The target is molybdenum cofactor guanylyltransferase from Actinomycetota.

Target sequence: MNNVTGIILCGGKSRRFKSPKYQAKINEKTLLEIAIETLQGLCDELIVVSKEKLDIQAKNIIEKDSDYHPLIGITEGLKASSNDANLVVACDMPFVSKKVLAPLLKSKADISIYRYKGKAEPLLGMYRKSCLQNIADFKDKRIIDIIEECDYQYIDEENDNLAFMNINTKEDLDEARKIAGDNPEILSN

Starting minibinder sequence: MSYIEELEDEFEDFAEDLIAALNRGKTEEEFDEEFEEIAENNPKVGKYKNELLSKEERKKASKMPPRELLKLLRERFEKVIEKVKKEQ

Predicted structure:
Amino acid sequence: MNNVTGIILCGGKSRRFKSPKYQAKINEKTLLEIAIETLQGLCDELIVVSKEKLDIQAKNIIEKDSDYHPLIGITEGLKASSNDANLVVACDMPFVSKKVLAPLLKSKADISIYRYKGKAEPLLGMYRKSCLQNIADFKDKRIIDIIEECDYQYIDEENDNLAFMNINTKEDLDEARKIAGDNPEILSN
Amino acid sequence: MSYIEELEDEFEDFAEDLIAALNRGKTEEEFDEEFEEIAENNPKVGKYKNELLSKEERKKASKMPPRELLKLLRERFEKVIEKVKKEQ
Repeated sequence: MNNVTGIILCGGKSRRFKSPKYQAKINEKTLLEIAIETLQGLCDELIVVSKEKLDIQAKNIIEKDSDYHPLIGITEGLKASSNDANLVVACDMPFVSKKVLAPLLKSKADISIYRYKGKAEPLLGMYRKSCLQNIADFKDKRIIDIIEECDYQYIDEENDNLAFMNINTKEDLDEARKIAGDNPEILSN
Repeated sequence: MSYIEELEDEFEDFAEDLIAALNRGKTEEEFDEEFEEIAENNPKVGKYKNELLSKEERKKASKMPPRELLKLLRERFEKVIEKVKKEQ
């Protein structure tokens, strides 16, 4: 808990939803509220990075990203952070749990990210603020290539795990609502 | 909103998802699989998926710098838009 910042990335698209995706609800909680609740108790500071100003109590950083590079939001969050240890989560992964975040809190590398069934998840990781100097020229490289040039590690998950479900479409949201209805303890578990 | 505007909005969703996939992708096969999934999730743009990147071009795209791929996608999409406008 002490000396950890939670960085919530709300830069995901909302164009298809006709409204901001982070406002979509599961069990009467917005995706943003779910992410905040998951990080509560693990972090002593919360930063929300978004493409528009939000009406929230947490610190809100606005990013502009025409290149769609994931490190833009991460870098802005890291610059604003008061702590070296930063948990980065995307708000479109509503079933990320404290249990999933715990190995990241114990990690020692400058950058630790999940790898789910062989696929890297850079928006689910631990980013130490010290990594900023190592990621300066990120726009011409894939985030995974930049990370692998740093002091890094993967946390591998090979089993099916709902934590890695992304909400990208209305259909994804409907499925997530069904899952939460069938498993009332799943949010912020 | 016109059909063209809807297509333009959906293209930005498609492009953002594909650049995210590029940033995570390790193999040509994994990138191709994600490309197909993104096209299915964005069906208006997905109709033109092979005009954006042919099957063969996806192999090369999986290793491109993200900025170069995004530039290519936007150039290809402008041609798609021109074609659609002429048909309306």

Every structure here, and every gain, loss or lack of change, is computed rather than measured.

The first variant carries D9E, in helix 1, where the binder's Asp9 rests against target Arg15. The edit is predicted to be neutral, so the starting design remains the baseline. Glu9 keeps that contact, suggesting that either acid length fits, and binder Pro66 gains a contact with target Asp140.

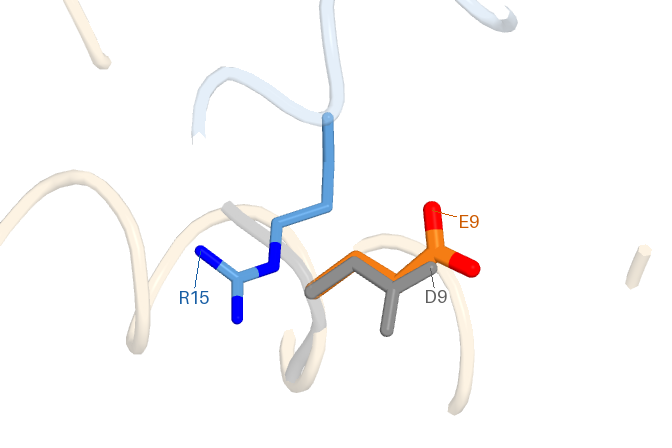
D9E beside target Arg15, with the old side chain in gray, the new one in orange and target residues in blue. Here and below, any dashes link polar atoms that lie close in one sampled model; a bond that most other predictions lack is treated as absent in the text.

P66S replaces a helix 5 proline that lies against target Lys141 and Arg142. The predicted effect is negative. The variant cannot be placed reliably on the target; serine may lack the nonpolar surface and rigidity that the ring supplies.

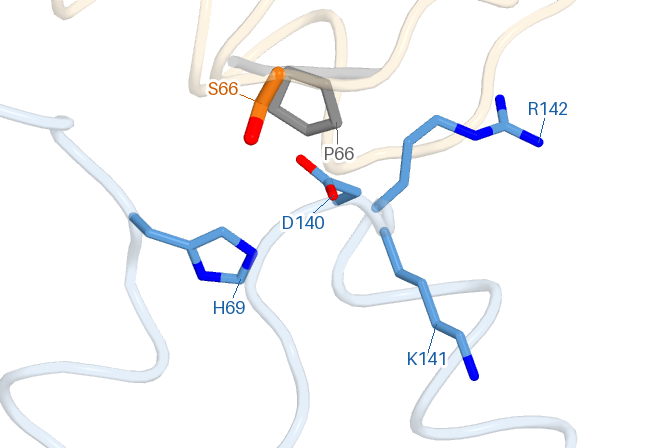
P66S with target His69, Asp140, Lys141 and Arg142.

E16D shortens a helix 1 glutamate that touches target Lys13 and Tyr68 and forms a salt bridge with target Lys51. This is predicted to be deleterious. The complex becomes uncertain, and since the charge is unchanged, shorter reach or aspartate's weaker preference for helices is the likely cause.

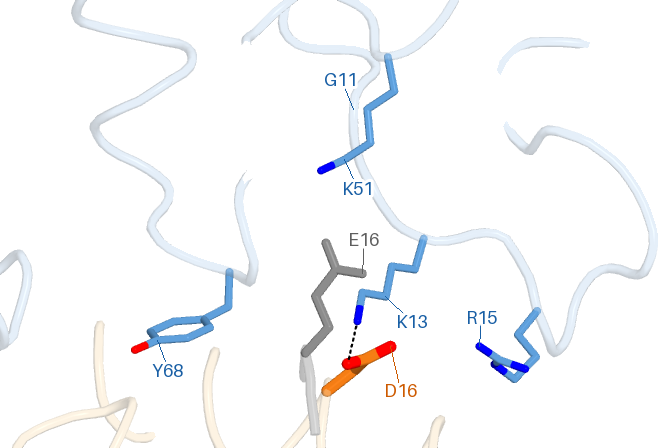
E16D among target Lys13, Arg15, Lys51 and Tyr68.

F11Q changes a helix 1 phenylalanine that has no consistent target partner. The predicted effect is neutral, and the baseline stays. Gln11 also finds no partner. Elsewhere, a salt bridge forms between binder Arg67 and target Asp140 while one between binder Asp17 and target Arg16 disappears, perhaps an even trade.

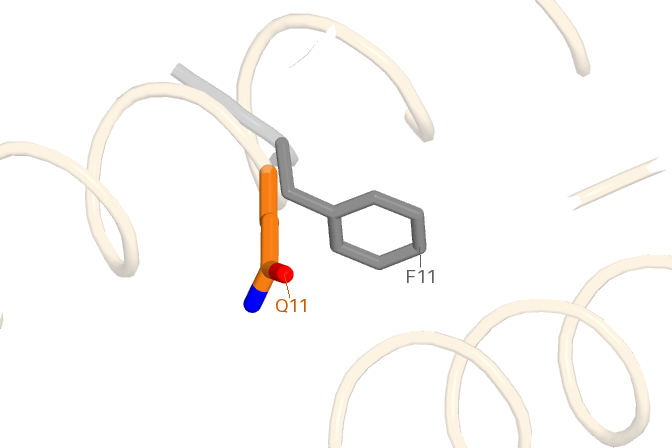
F11Q, with no target residue near enough to draw.

L22R alters a helix 1 leucine that leans on target Arg142. The edit is predicted to be deleterious. No dependable arrangement emerges, plausibly because a nonpolar contact gives way to neighboring positive charges.

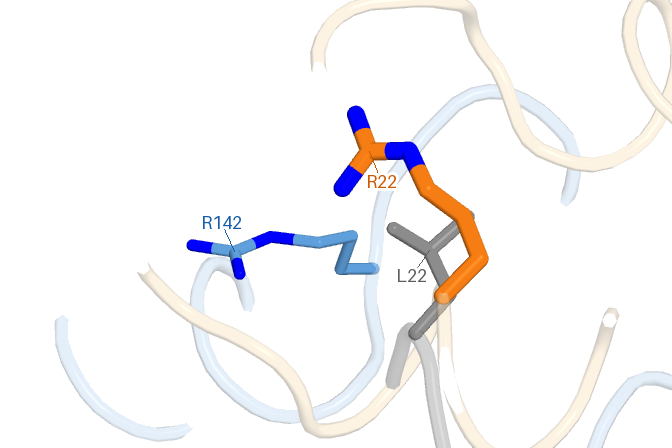
L22R beside target Arg142.

F14R/L22M/L70P edits that same leucine, along with binder Phe14, which has no regular target contact, and binder Leu70, which sits against target Asp67 and Tyr68. The predicted effect is strongly negative, and the binder's placement is unclear. Proline probably disrupts helix 5, although the other edits could share the blame.

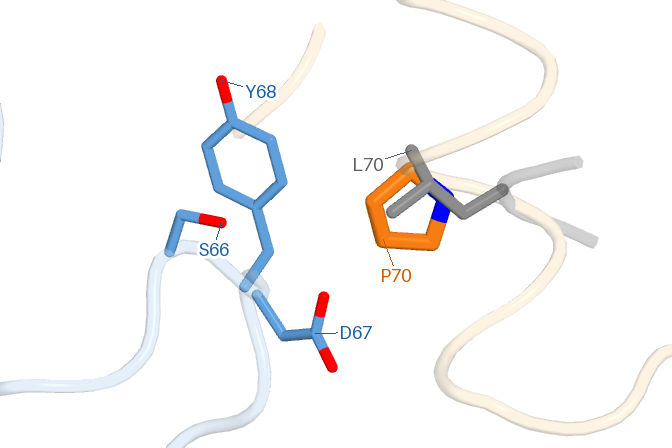
L70P with target Ser66, Asp67 and Tyr68.

F11W/D13W/A15M puts larger side chains on helix 1. Binder Phe11 has no lasting contact, Ala15 grazes target Tyr68, and Asp13 touches target Lys13 and Arg15, with a backbone hydrogen bond to the lysine. The combination is predicted to be strongly deleterious. With no trustworthy complex to inspect, crowding and the loss of an acid beside a basic loop are only plausible explanations.

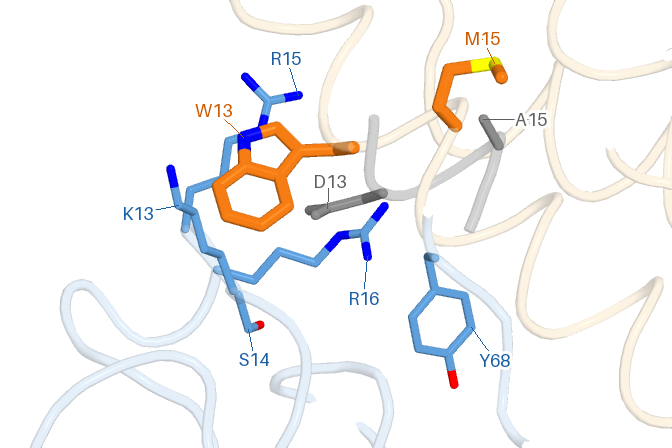
D13W and A15M with target Lys13, Arg15, Arg16 and Tyr68.

N42S shortens a loop asparagine that only brushes target Arg16. The prediction is neutral, and the edit is not kept. Ser42 makes no persistent contact, as suits a peripheral position, though binder Arg67 gains a salt bridge to target Asp140.

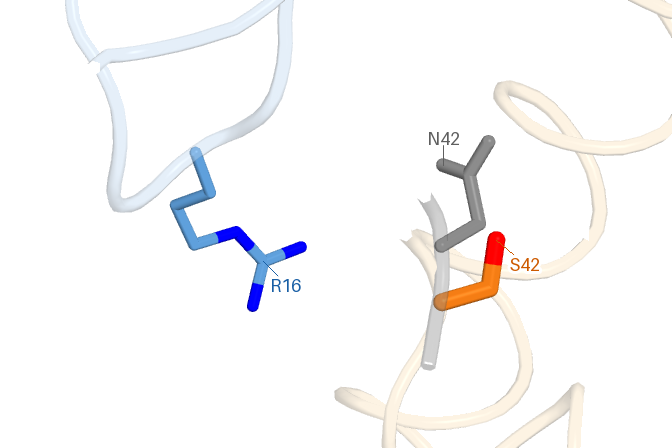
N42S near target Arg16.

D9M/F11Y/E12G changes the noncontacting Phe11 and two helix 1 acids: Asp9, against target Arg15, and Glu12, hydrogen-bonded to target Tyr68. The predicted effect is negative. The new contacts are unresolved. Glycine cannot make a side-chain hydrogen bond and may loosen the helix, and lost negative charge could matter, but these causes cannot be separated.

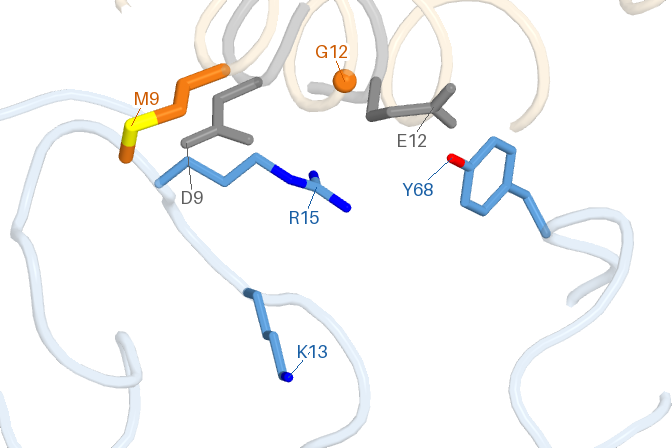
E12G and D9M with target Lys13, Arg15 and Tyr68.

R67K exchanges basic residues in helix 5, where binder Arg67 forms a salt bridge with target Asp67. The edit is predicted to be beneficial, and this variant becomes the baseline. Lys67 lies against target Asp67 and Asp140, with a backbone hydrogen bond to the latter. Binder Pro66 adds contacts with target His69 and Asp140, and binder Asp17 with target Lys13. The slimmer lysine may let the helix settle between two target loops while still complementing their acids.

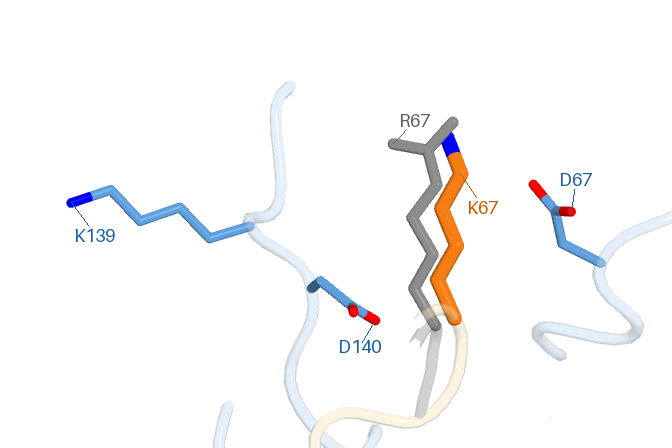
R67K with target Asp67, Lys139 and Asp140.

D13W comes next, on its own. In the current baseline, binder Asp13 nestles against target Arg15 and Arg16 and forms salt bridges with both. The predicted effect is strongly negative. The binder has no well-defined position, probably because a bulky, uncharged ring cannot replace a small acid between arginines. This edit may also account for much of the earlier F11W/D13W/A15M result.

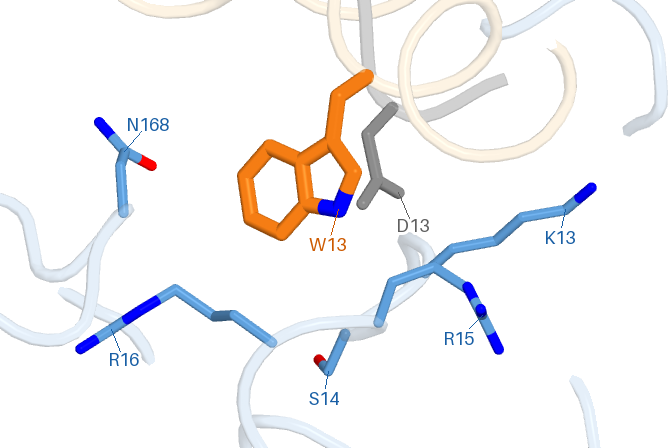
D13W with target Lys13, Arg15, Arg16 and Asn168.

K26D/P65H/L70I edits two binder loop residues, Lys26 near the similarly charged target Lys119 and Pro65 against target Asp140, plus Leu70 on target Asp67 and Tyr68. Together they are predicted to be strongly deleterious, with no reliable docking. Losing proline's rigidity or placing a β-branched isoleucine in helix 5 might outweigh any relief of repulsion.

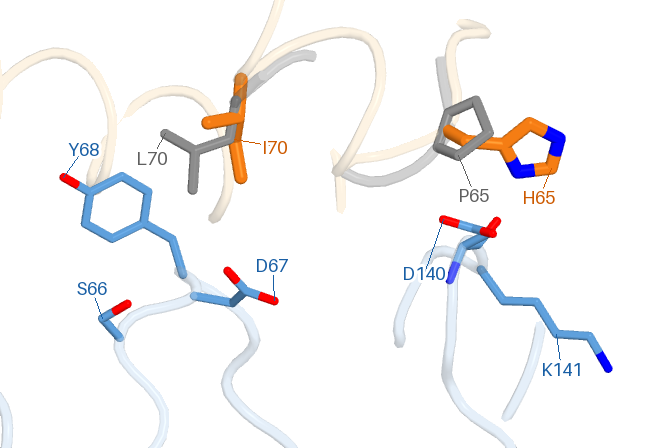
P65H and L70I with target Asp67, Tyr68, Asp140 and Lys141.

N23H replaces a helix 1 asparagine that touches target Pro70 and Ile143 and hydrogen-bonds to the Ile143 backbone. The predicted effect is positive, so the edit joins R67K in the baseline. His23 retains those interactions, reaches target His69 and Arg142, and makes a hydrogen bond between its backbone and that of target Ile144. Binder Pro66 loses contact with target His69. The imidazole ring seems to fill this site more fully while preserving hydrogen bonding.

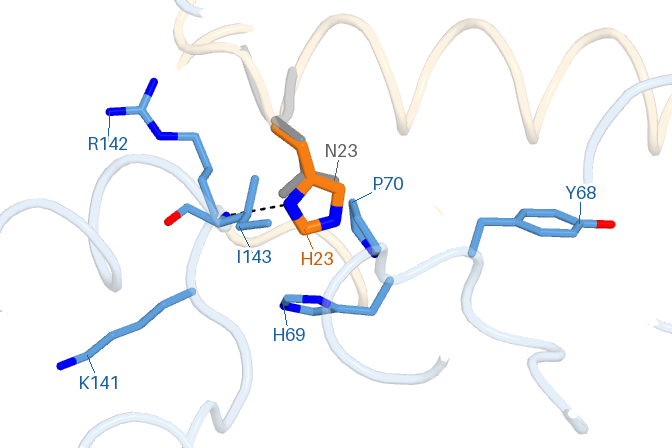
N23H among target His69, Pro70, Arg142 and Ile143.

D9E/K26P/N41R changes binder Asp9 on target Arg15, Lys26 near target Lys119, and Asn41 in helix 2, which touches target Thr169 and has a backbone hydrogen bond to target Arg16. The set is predicted to be beneficial, and all three edits enter the baseline. Glu9 keeps its contact, Pro26 skims target Arg142, and binder Ser62 gains a backbone hydrogen bond to that arginine. Arg41 still meets Thr169, but trades its hydrogen bond for a like charge near Arg16. Removing Lys26's repulsion or stiffening its loop may help. D9E alone looks neutral on the starting design, but neither other edit is tested separately.

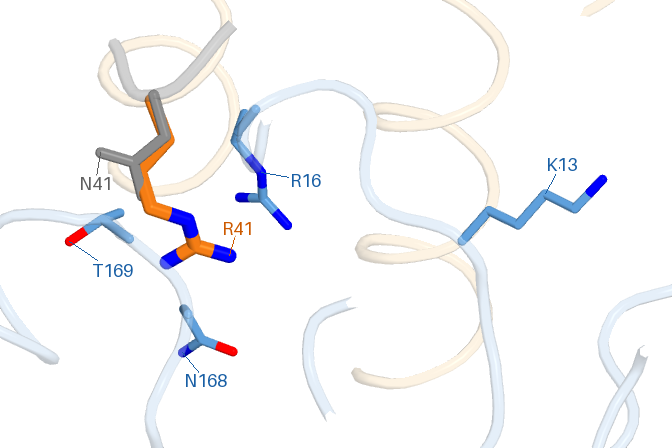
N41R with target Lys13, Arg16, Asn168 and Thr169.

K49L replaces a helix 3 lysine that does not consistently meet the target. It is predicted to be neutral, leaving the baseline unchanged. Leu49 is equally uninvolved, which probably explains the indifference.

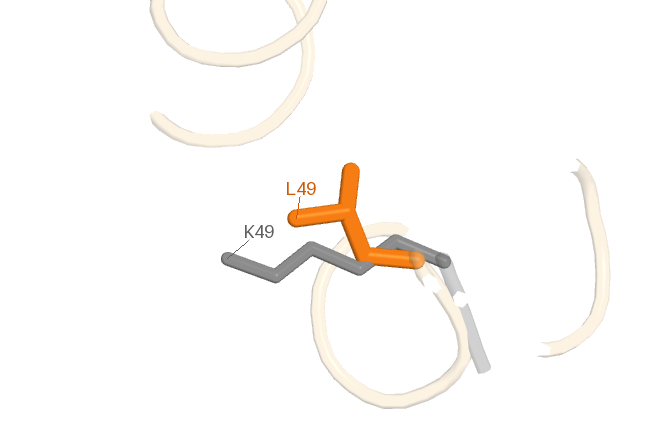
K49L, with no target residue within drawing range.

P43G/K47N/N50K changes three other helix 3 residues, none with a stable target contact. The predicted effect is strongly negative, and the complex is poorly defined. Interface contacts do not explain this; a disturbance of the binder's own fold is possible.

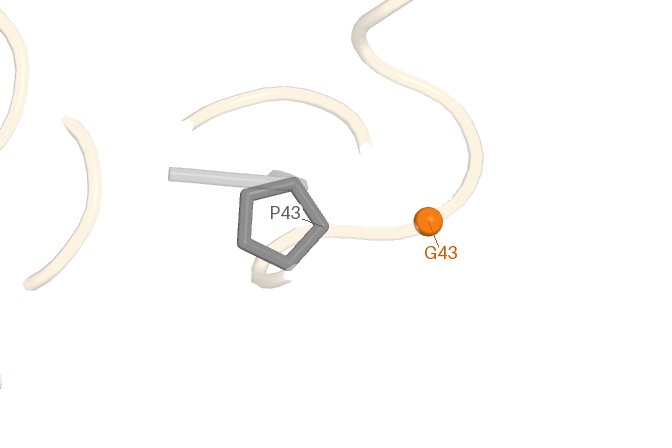
P43G, with the variant overlaid on the baseline's pose and no target residue close enough to show.

The best design overall carries D9E/N23H/K26P/N41R/R67K. It is predicted to be far better than the start, and its interface is modelled with confidence.

Final sequence: MSYIEELEEEFEDFAEDLIAALHRGPTEEEFDEEFEEIAERNPKVGKYKNELLSKEERKKASKMPPKELLKLLRERFEKVIEKVKKEQ

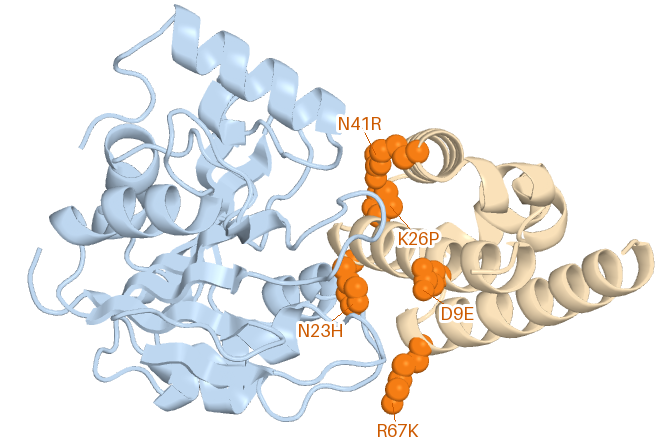
The final complex, with the target in pale blue, the binder in pale orange and side chains that differ from the start as orange spheres.

The predictions favor a binder that meets this target mainly through helices 1 and 5. Helix 1 should offer acids to target Arg15 and Arg16: aspartate at 13, either acid at 9, and Asp17, which is never varied. Binder Glu12, Glu16 and Ile19 gather around target Tyr68, with glutamate preferred over aspartate at 16. Farther along, the predictions favor nonpolar Leu22 against target Arg142, and a hydrogen-bonding histidine ring at 23 beside target Pro70 and Ile143.

On helix 5, they favor proline at 66 and lysine over arginine at 67, between target Asp67 and Asp140. Binder Pro65 and Leu70 seem worth retaining, as do Pro26 and Arg41, though that evidence comes only from combined edits. Positions 11, 42 and 49 tolerate the single edits tried. The predictions argue against tryptophan at 13, arginine at 22 and serine at 66, and more tentatively against edits that could unsettle a helix, even away from the interface.